Designing a minibinder against a bacterial abasic site processing protein

The target sequence: MCFTVSVEKKAKEAIREYLQSHAGVQMPLTFEEDHYLVSGFAHPRLPVIRQGAITLSEWGLIPSFAVEERAAELQKMTLNARADTIYEKPSYKQSIVSQRCVLVVDGFFEWRHENGKKHPYYIYPADETVFYMGCIYNSWVNKLTGEVRDTFSIITTDANPLMAYIHNSKKRMPLILRHDDLAAWIDPATKRSSVEQLMRPYPEEAMRAHAISSDAGNPRINRNRPEIKHPVGK

The starting binder, a 79-residue minibinder: DLIKKDIILLMFALDLLDDDMSEEQAKFIAKMLKKIRKRSREAEDDDDDSEKRRKLKKLIRKLLKRLSKILKRIERRQQ

Computed backbone of the complex, before any changes:
């Protein structure tokens, strides 16, 4: 589902504004990178907003029961967590209870399948701000060394009509939160029924999309360039 | 024990494998299953034929079969 995001200028500005407006929140490590396009299969360390902190966390959740030699293999399978089964999956059910966080992105990428070919789209907010993606996190501890690795997974929901058109193969989309819902989402004390009500498809009228170059799907080139998000012809 | 670690990884993959899986994830899991299947065949050539080890080998084959069926379903939907 959502395996490719853009985290650059607007996301970093939104993070700075969040820190300025939330006096108790700590961000001990700076984030200066620009990811015009980054794949979750690279397990990038991205800033996620959690209660009281913004942490640099690896995309690909490592559940607490994982052993060190399997962590990398497990991370490839935990880039996304389905909202409809998240309370039941051993890998996610503890995290969804009290370890919710938010990934701030400029936008994300998805592929439409037609006649055996894939056509990439860039999806972004209609108001040209940022998306706040609903996530879960886990701080995995290597029991032999004491090393702590912060990790996260992006939650997915059913697709709205726009995303059902774009992501026609699976008809899924990332959980995107309204700004007014961020506090309730990250608060560990928020009850399950309230958390479940927040895991709804984001409205299509709040999103825009355009087709982009097929280069977005080519891992053999440098895709981390501003041009990767530029619209292509109809 | 490598056999037990493979069983845990297969059970974890079974827990997480779903229709949302990307083509890249499906390809990764297919490679992982191939490696585990090869190790399972090599373990069958092992002279250690205890009842415990035989049960573990049977479990690996069952898990591989289930995961292969799920991958085949996912590949059909991605066409």
């Amino acid at each position: 589902m959502c395996f490719t995001v853009s985290v650059e200028k607007k996301a970093k500005e939104a993070i700075r504004e969040y820190l300025q407006s939330h006096a108790g929140v700590q961000m001990p490590l700076t984030f200066e990178e620009d990811h015009y396009l980054v794949s979750g299969f690279a397990h990038p360390r991205l800033p996620v907003i959690r209660q009281g902190a913004i942490t640099l966390s690896e995309w690909g959740l490592i559940p607490s029961f994982a052993v060190e030699e399997r962590a990398a293999e497990l991370q490839k399978m935990t880039l996304n967590a389905r909202a409809d089964t998240i309370y039941e999956k051993p890998s996610y059910k503890q995290s969804i209870v009290s370890q919710r966080c938010v990934l701030v992105v400029d936008g994300f990428f998805e592929w439409r399948h037609e006649n055996g070919k894939k056509h990439p789209y860039y999806i972004y907010p209609a108001d040209e701000t940022v998306f706040y993606m609903g996530c879960i996190y886990n701080s995995w501890v290597n029991k032999l060394t004491g090393e702590v690795r912060d990790t996260f997974s992006i939650i997915t929901t059913d697709a709205n009509p726009l995303m059902a058109y774009i992501h026609n193969s699976k008809k899924r989309m990332p959980l995107i939160l309204r700004h007014d819902d961020l506090a309730a989402w990250i608060d560990p004390a928020t009850k399950r029924s309230s958390v479940e009500q927040l895991m709804r498809p984001y409205p299509e009228e709040a999103m825009r999309a355009h087709a982009i170059s097929s280069d977005a799907g080519n891992p053999r080139i440098n895709r981390n360039r501003p041009e990767i998000k530029h619209p292509v012809g109809k | 024990d490598l056999i037990k670690k493979d069983i845990i990884l297969l059970m974890f993959a079974l827990d997480l494998l779903d229709d949302d899986m990307s083509e890249e994830q499906a390809k990764f899991i297919a490679k992982m299953l191939k490696k585990i299947r090869k190790r399972s065949r090599e373990a069958e050539d092992d002279d250690d034929d205890s009842e415990k080890r035989r049960k573990l080998k049977k479990l690996i084959r069952k898990l591989l079969k289930r995961l292969s069926k799920i991958l085949k379903r996912i590949e059909r939907r991605q066409q």

The site on the target combines nonpolar side chains (Phe3, Phe41, Phe65, Leu74, Met77) with basic ones (Arg70, Lys76, Arg82, Lys89, Arg172). The binder meets it with its first two helices and the loop between them. Every structure and outcome here is computed, and nothing has been measured. Each design is compared with the reference, the best design up to that point, and its edits are dropped unless it takes over that role.

1. K5D, D15Y and S22T alter residues that touch the target's Glu69, Lys89 to Ser91, and Phe3, respectively. Predicted binding is far weaker, and the binder cannot be placed reliably. Turning a salt bridge with Glu69 into a meeting of like charges may contribute, as may removing an acid beside Lys89.

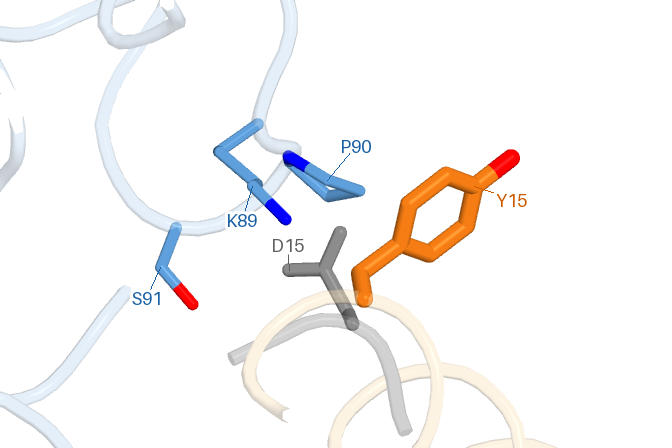
D15Y beside the target's Lys89, Pro90 and Ser91, with the old side chain gray, the new one orange and target residues blue. The close-ups each come from a single predicted structure, whose polar contacts are dashed; some don't hold up in repeat predictions, and the text doesn't count them.

2. D19E lengthens a loop acid that grazes the target's Lys170. The design ranks about the same. Glu19 makes a backbone hydrogen bond to Lys170, while the binder's Asp15 loses its bond to the target's Ser91, perhaps an even trade.

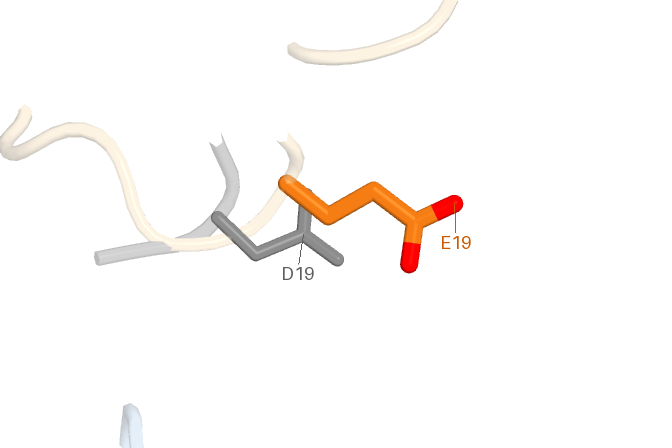
D19E, with no target residue near enough to draw.

3. F28R replaces a ring lying against the target's Glu73 and Lys76. The result is a predicted loss, with the binder's position uncertain. The ring probably suits the nonpolar stems of those side chains, whereas arginine brings a positive charge near Lys76.

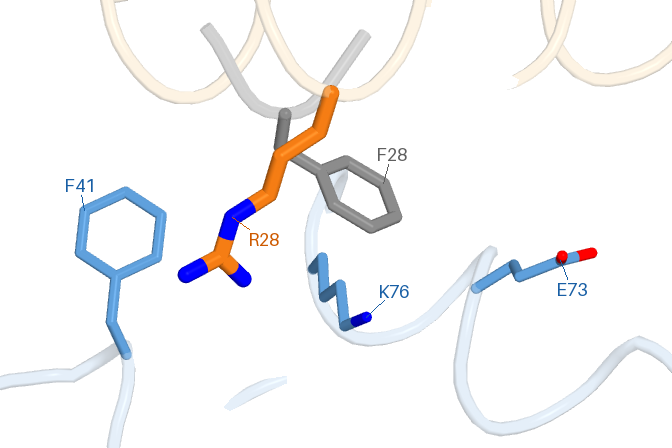
F28R with the target's Phe41, Glu73 and Lys76.

4. L9A and S22A shorten residues resting on the target's Arg70 and Phe3, respectively. The design ranks worse and has no dependable placement. Lost packing from the leucine is a plausible cause, though the serine edit may also matter.

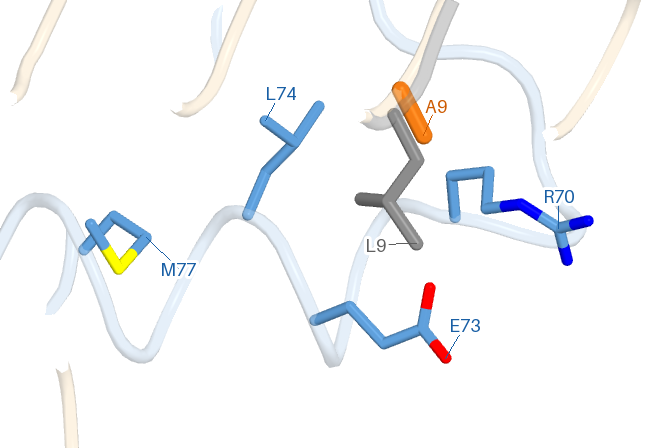
L9A with the target's Arg70, Glu73, Leu74 and Met77.

5. L16R, E23Q and Q25R come together. Leu16 touches the target's Met77 and Tyr92, Glu23 pairs with its Lys118, and Gln25 meets its Phe3, Phe41 and Lys76 backbone. The predicted loss is large, and no reliable complex emerges. Arginines in these partly nonpolar surroundings are likely costly.

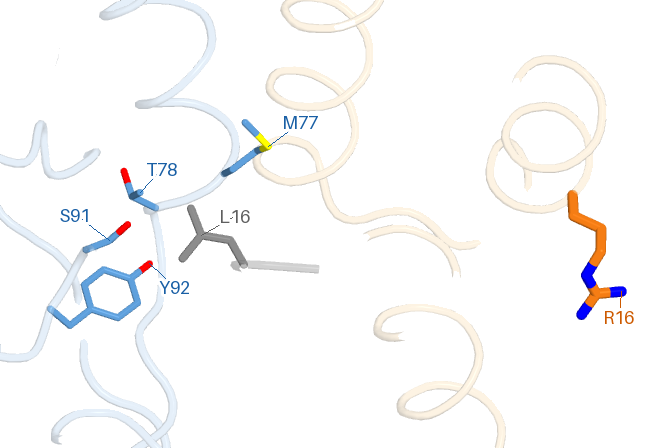
L16R laid onto the reference pose, with the target's Met77, Thr78, Ser91 and Tyr92.

6. L9D and D15I change the leucine against the target's Arg70 and the aspartate beside its Lys89 to Ser91. The pair is computed to be unfavorable, leaving the docking uncertain. Putting charge at a packing position and a hydrocarbon at a hydrogen-bonding one may mismatch both.

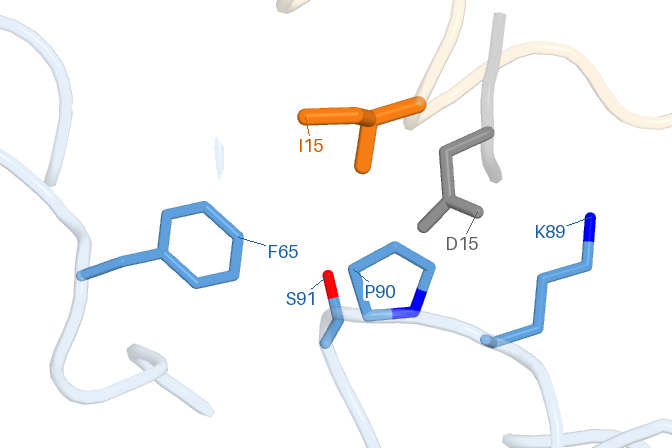
D15I with the target's Phe65, Lys89, Pro90 and Ser91.

7. L2E and I8M change helix 1 residues with no lasting hold on the target. Predicted binding is stronger, and this design becomes the reference. Glu2 just reaches the target's Arg70, while Met8 stays clear. The binder's Asp15 gains a salt bridge to the target's Lys89, though other contacts lapse. Charge complementarity may help, but neither edit is isolated.

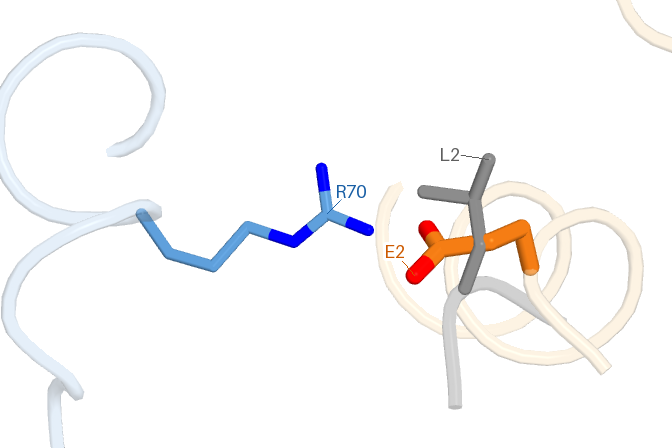
L2E with the target's Arg70.

8. E75F changes a helix 3 residue that makes no regular contact with the target. The design ranks better and is the new reference. Phe75 is also out of contact, although the binder's Glu2 and Lys5 now form salt bridges with the target's Arg70 and Glu69. Any benefit appears indirect.

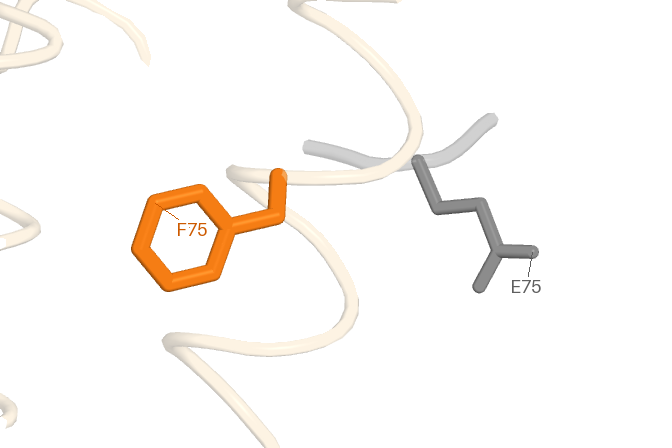
E75F with the old binder laid onto the new pose and no target residue near enough to draw.

9. D18T and M21F replace an aspartate skimming the target's Arg82 and a methionine whose backbone bonds to its Lys170. Together they give a predicted gain and are kept. Thr18 still only skims Arg82, while Phe21 settles against the target's Met77 as the binder's Leu16 leaves it. That nonpolar contact may help, but the credit cannot be divided.

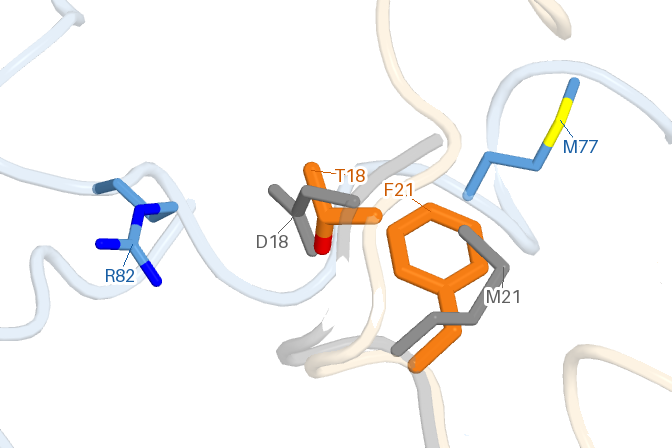
M21F and D18T with the target's Met77 and Arg82.

10. E24R reverses a charge at the edge of the target's Phe41. The design ranks far worse, with no trustworthy placement. So light a contact explains little, but added positive charge may be unwelcome at this basic site.

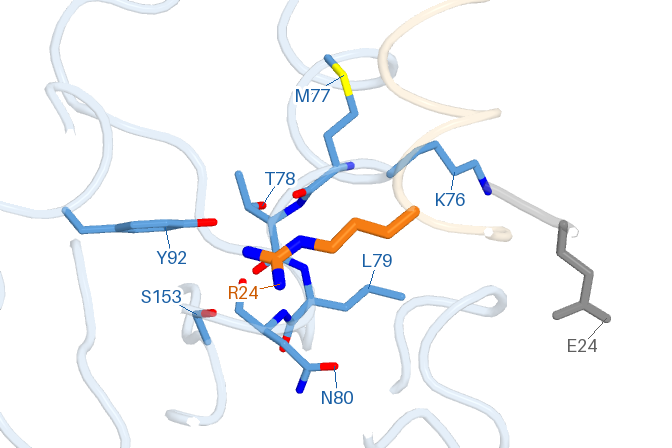
E24R laid onto the reference pose, with target residues including Lys76, Met77, Asn80 and Tyr92.

11. A13I, L16N and F21I alter residues touching the target's Met77, Tyr92 and again Met77. Predicted binding is much weaker. Ile13 keeps its contact, Asn16 hydrogen-bonds to the target's Ser91, and Ile21 trades Met77 for a backbone bond to the target's Lys170. The new polar bonds may not repay the lost nonpolar packing, and the binder's Asp15 also loses its salt bridge.

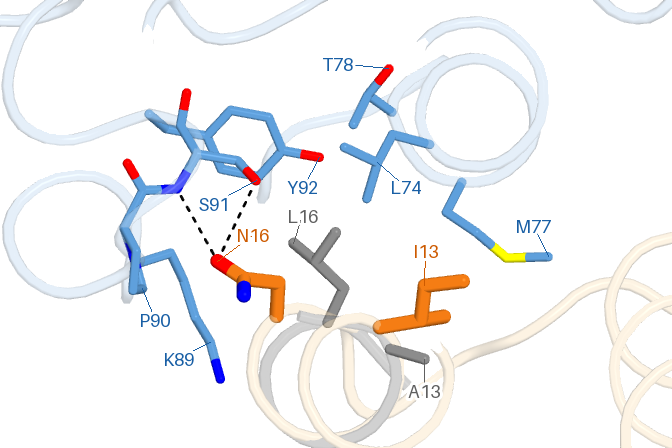
L16N and A13I with target residues including Leu74, Met77, Pro90, Ser91 and Tyr92.

12. F12V shrinks a side chain resting on the target's Leu74. The edit is computed to be favorable and joins the reference. Val12 touches the target's Phe65, Leu74 and Met77, while the binder's Met8 reaches Phe65 and its Leu16 regains Met77. The smaller residue probably lets helix 1 sit better on this nonpolar patch.

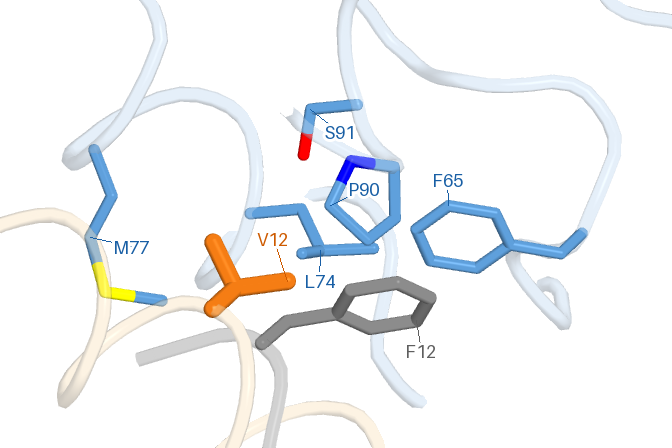
F12V with the target's Phe65, Leu74, Met77, Pro90 and Ser91.

13. R39L removes a positive charge close to the target's Arg70. A large predicted loss follows, and the binder's placement becomes unreliable. The contacts do not explain this, since relieving repulsion would ordinarily help.

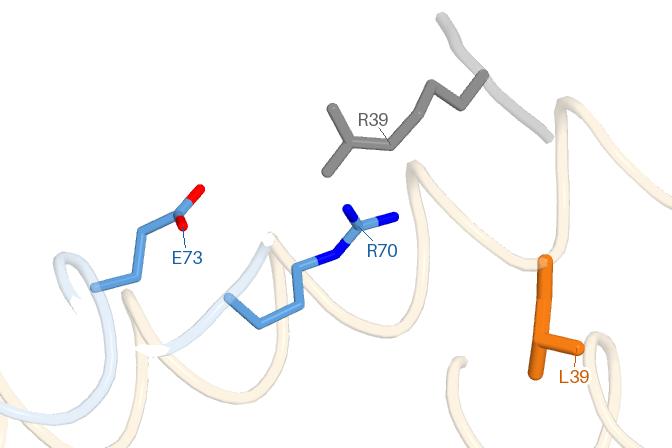
R39L laid onto the reference pose, with the target's Arg70 and Glu73.

14. D6E, L9F and E24N are made together. Asp6 pairs with the target's Arg70, Leu9 lies against its Arg70, Glu73 and Leu74, and Glu24 touches its Phe41. The design ranks far worse. Glu6 keeps the salt bridge and Phe9 also reaches the target's Met77, but Asn24 loses contact. The binder shifts, and its Glu2 and Lys5 lose their salt bridges, perhaps because the larger side chains displace helix 1.

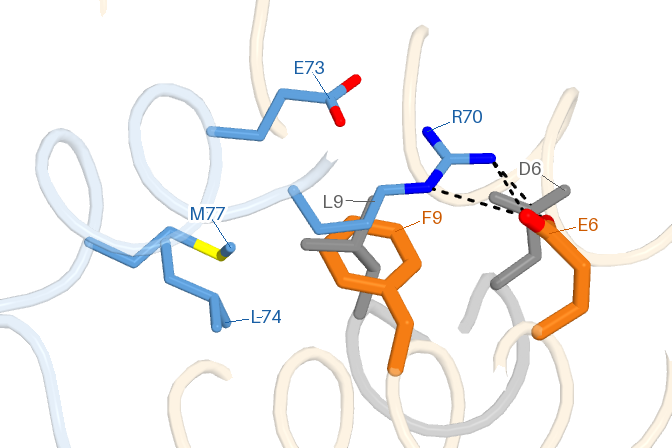
L9F and D6E with the target's Arg70, Glu73, Leu74 and Met77.

15. K5A and F21M change a lysine that touches the target's Val67 and Arg70 and pairs with its Glu69, and a ring now only brushing its Met1 and Lys170. Predicted binding is essentially unchanged. Ala5 retains contact with Arg70, and Met21 bonds to Lys170 through its backbone. The Glu69 salt bridge seems dispensable, unless the edits offset each other.

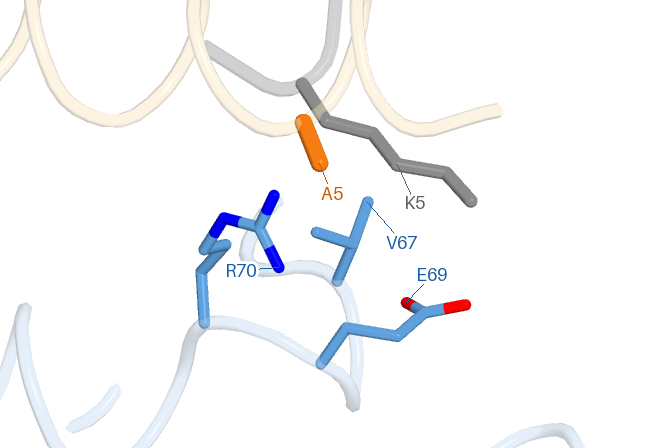
K5A with the target's Val67, Glu69 and Arg70.

16. E2L and M8Q replace the glutamate paired with the target's Arg70 and the methionine against its Phe65. The outcome is a predicted loss. Leu2 hardly reaches Arg70, and Gln8 still touches Phe65. The missing salt bridge, a polar amide against the ring, or both could be responsible.

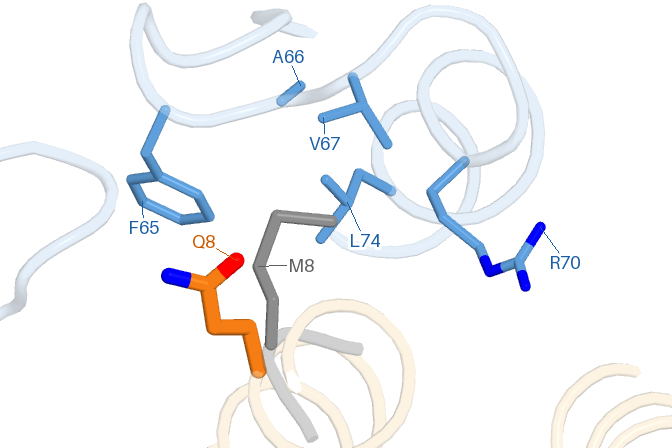
M8Q with the target's Phe65, Ala66, Val67, Arg70 and Leu74.

17. K5A, D19E and D49N are combined. Lys5 meets the target's Val67, Glu69 and Arg70, Asp19 now pairs with its Arg82, and Asp49 has no stable contact. The design ranks better and becomes the reference. Ala5 makes only glancing contact, Asn49 makes none, and the binder's Glu2 and Glu23 lose their salt bridges. Glu19 lies along Arg82, hydrogen-bonds to the target's Thr85 and pairs with its Lys89. That extra reach may help, but D19E alone was neutral earlier, so context or the accompanying edits probably matter.

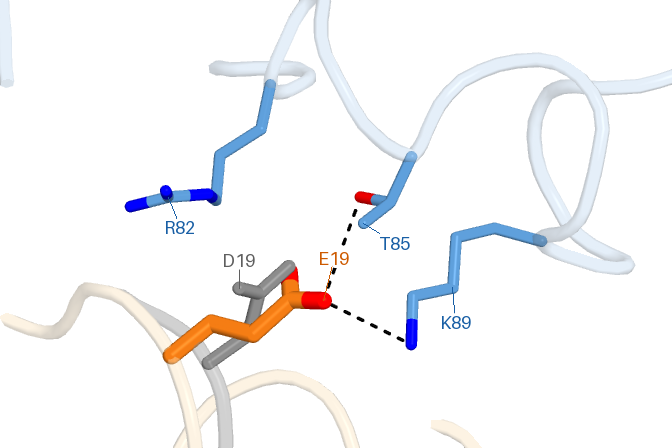
D19E with the target's Arg82, Thr85 and Lys89.

Design 17 is the best overall. It ranks far better than the start, has a confidently predicted interface, and carries L2E, K5A, I8M, F12V, D18T, D19E, M21F, D49N and E75F.

Its sequence: DEIKADIMLLMVALDLLTEDFSEEQAKFIAKMLKKIRKRSREAEDDDDNSEKRRKLKKLIRKLLKRLSKILKRIFRRQQ

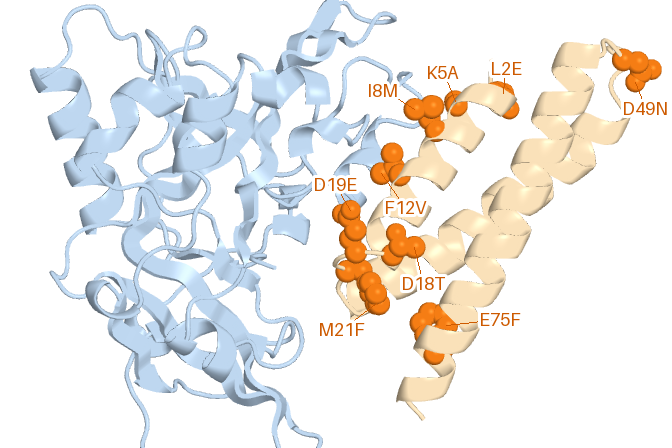
The final complex, with the target pale blue, the binder pale orange and side chains that differ from the start as orange spheres.

The predictions favor a binder that covers the target's Phe65, Leu74 and Met77 with moderately sized nonpolar residues: Met8, Leu9, Val12 and Leu16, joined by Ile29 and Met32. Position 12 does better with valine than phenylalanine. On helix 2, the favored design keeps Phe28 against the target's Glu73 and Lys76, and Gln25 against its Phe3 and Phe41, hydrogen-bonded to the Lys76 backbone.

Around this core, the predictions favor binder acids facing target bases: Asp6 at Arg70, Asp15 and Glu19 at Lys89, and Asp20 at Arg82 and Arg172. They disfavor arginine at binder positions 24 and 28, and leucine in place of Arg39. Replacing the binder's Leu9, Asp15 or Leu16 also looks risky, although that evidence comes only from combined edits.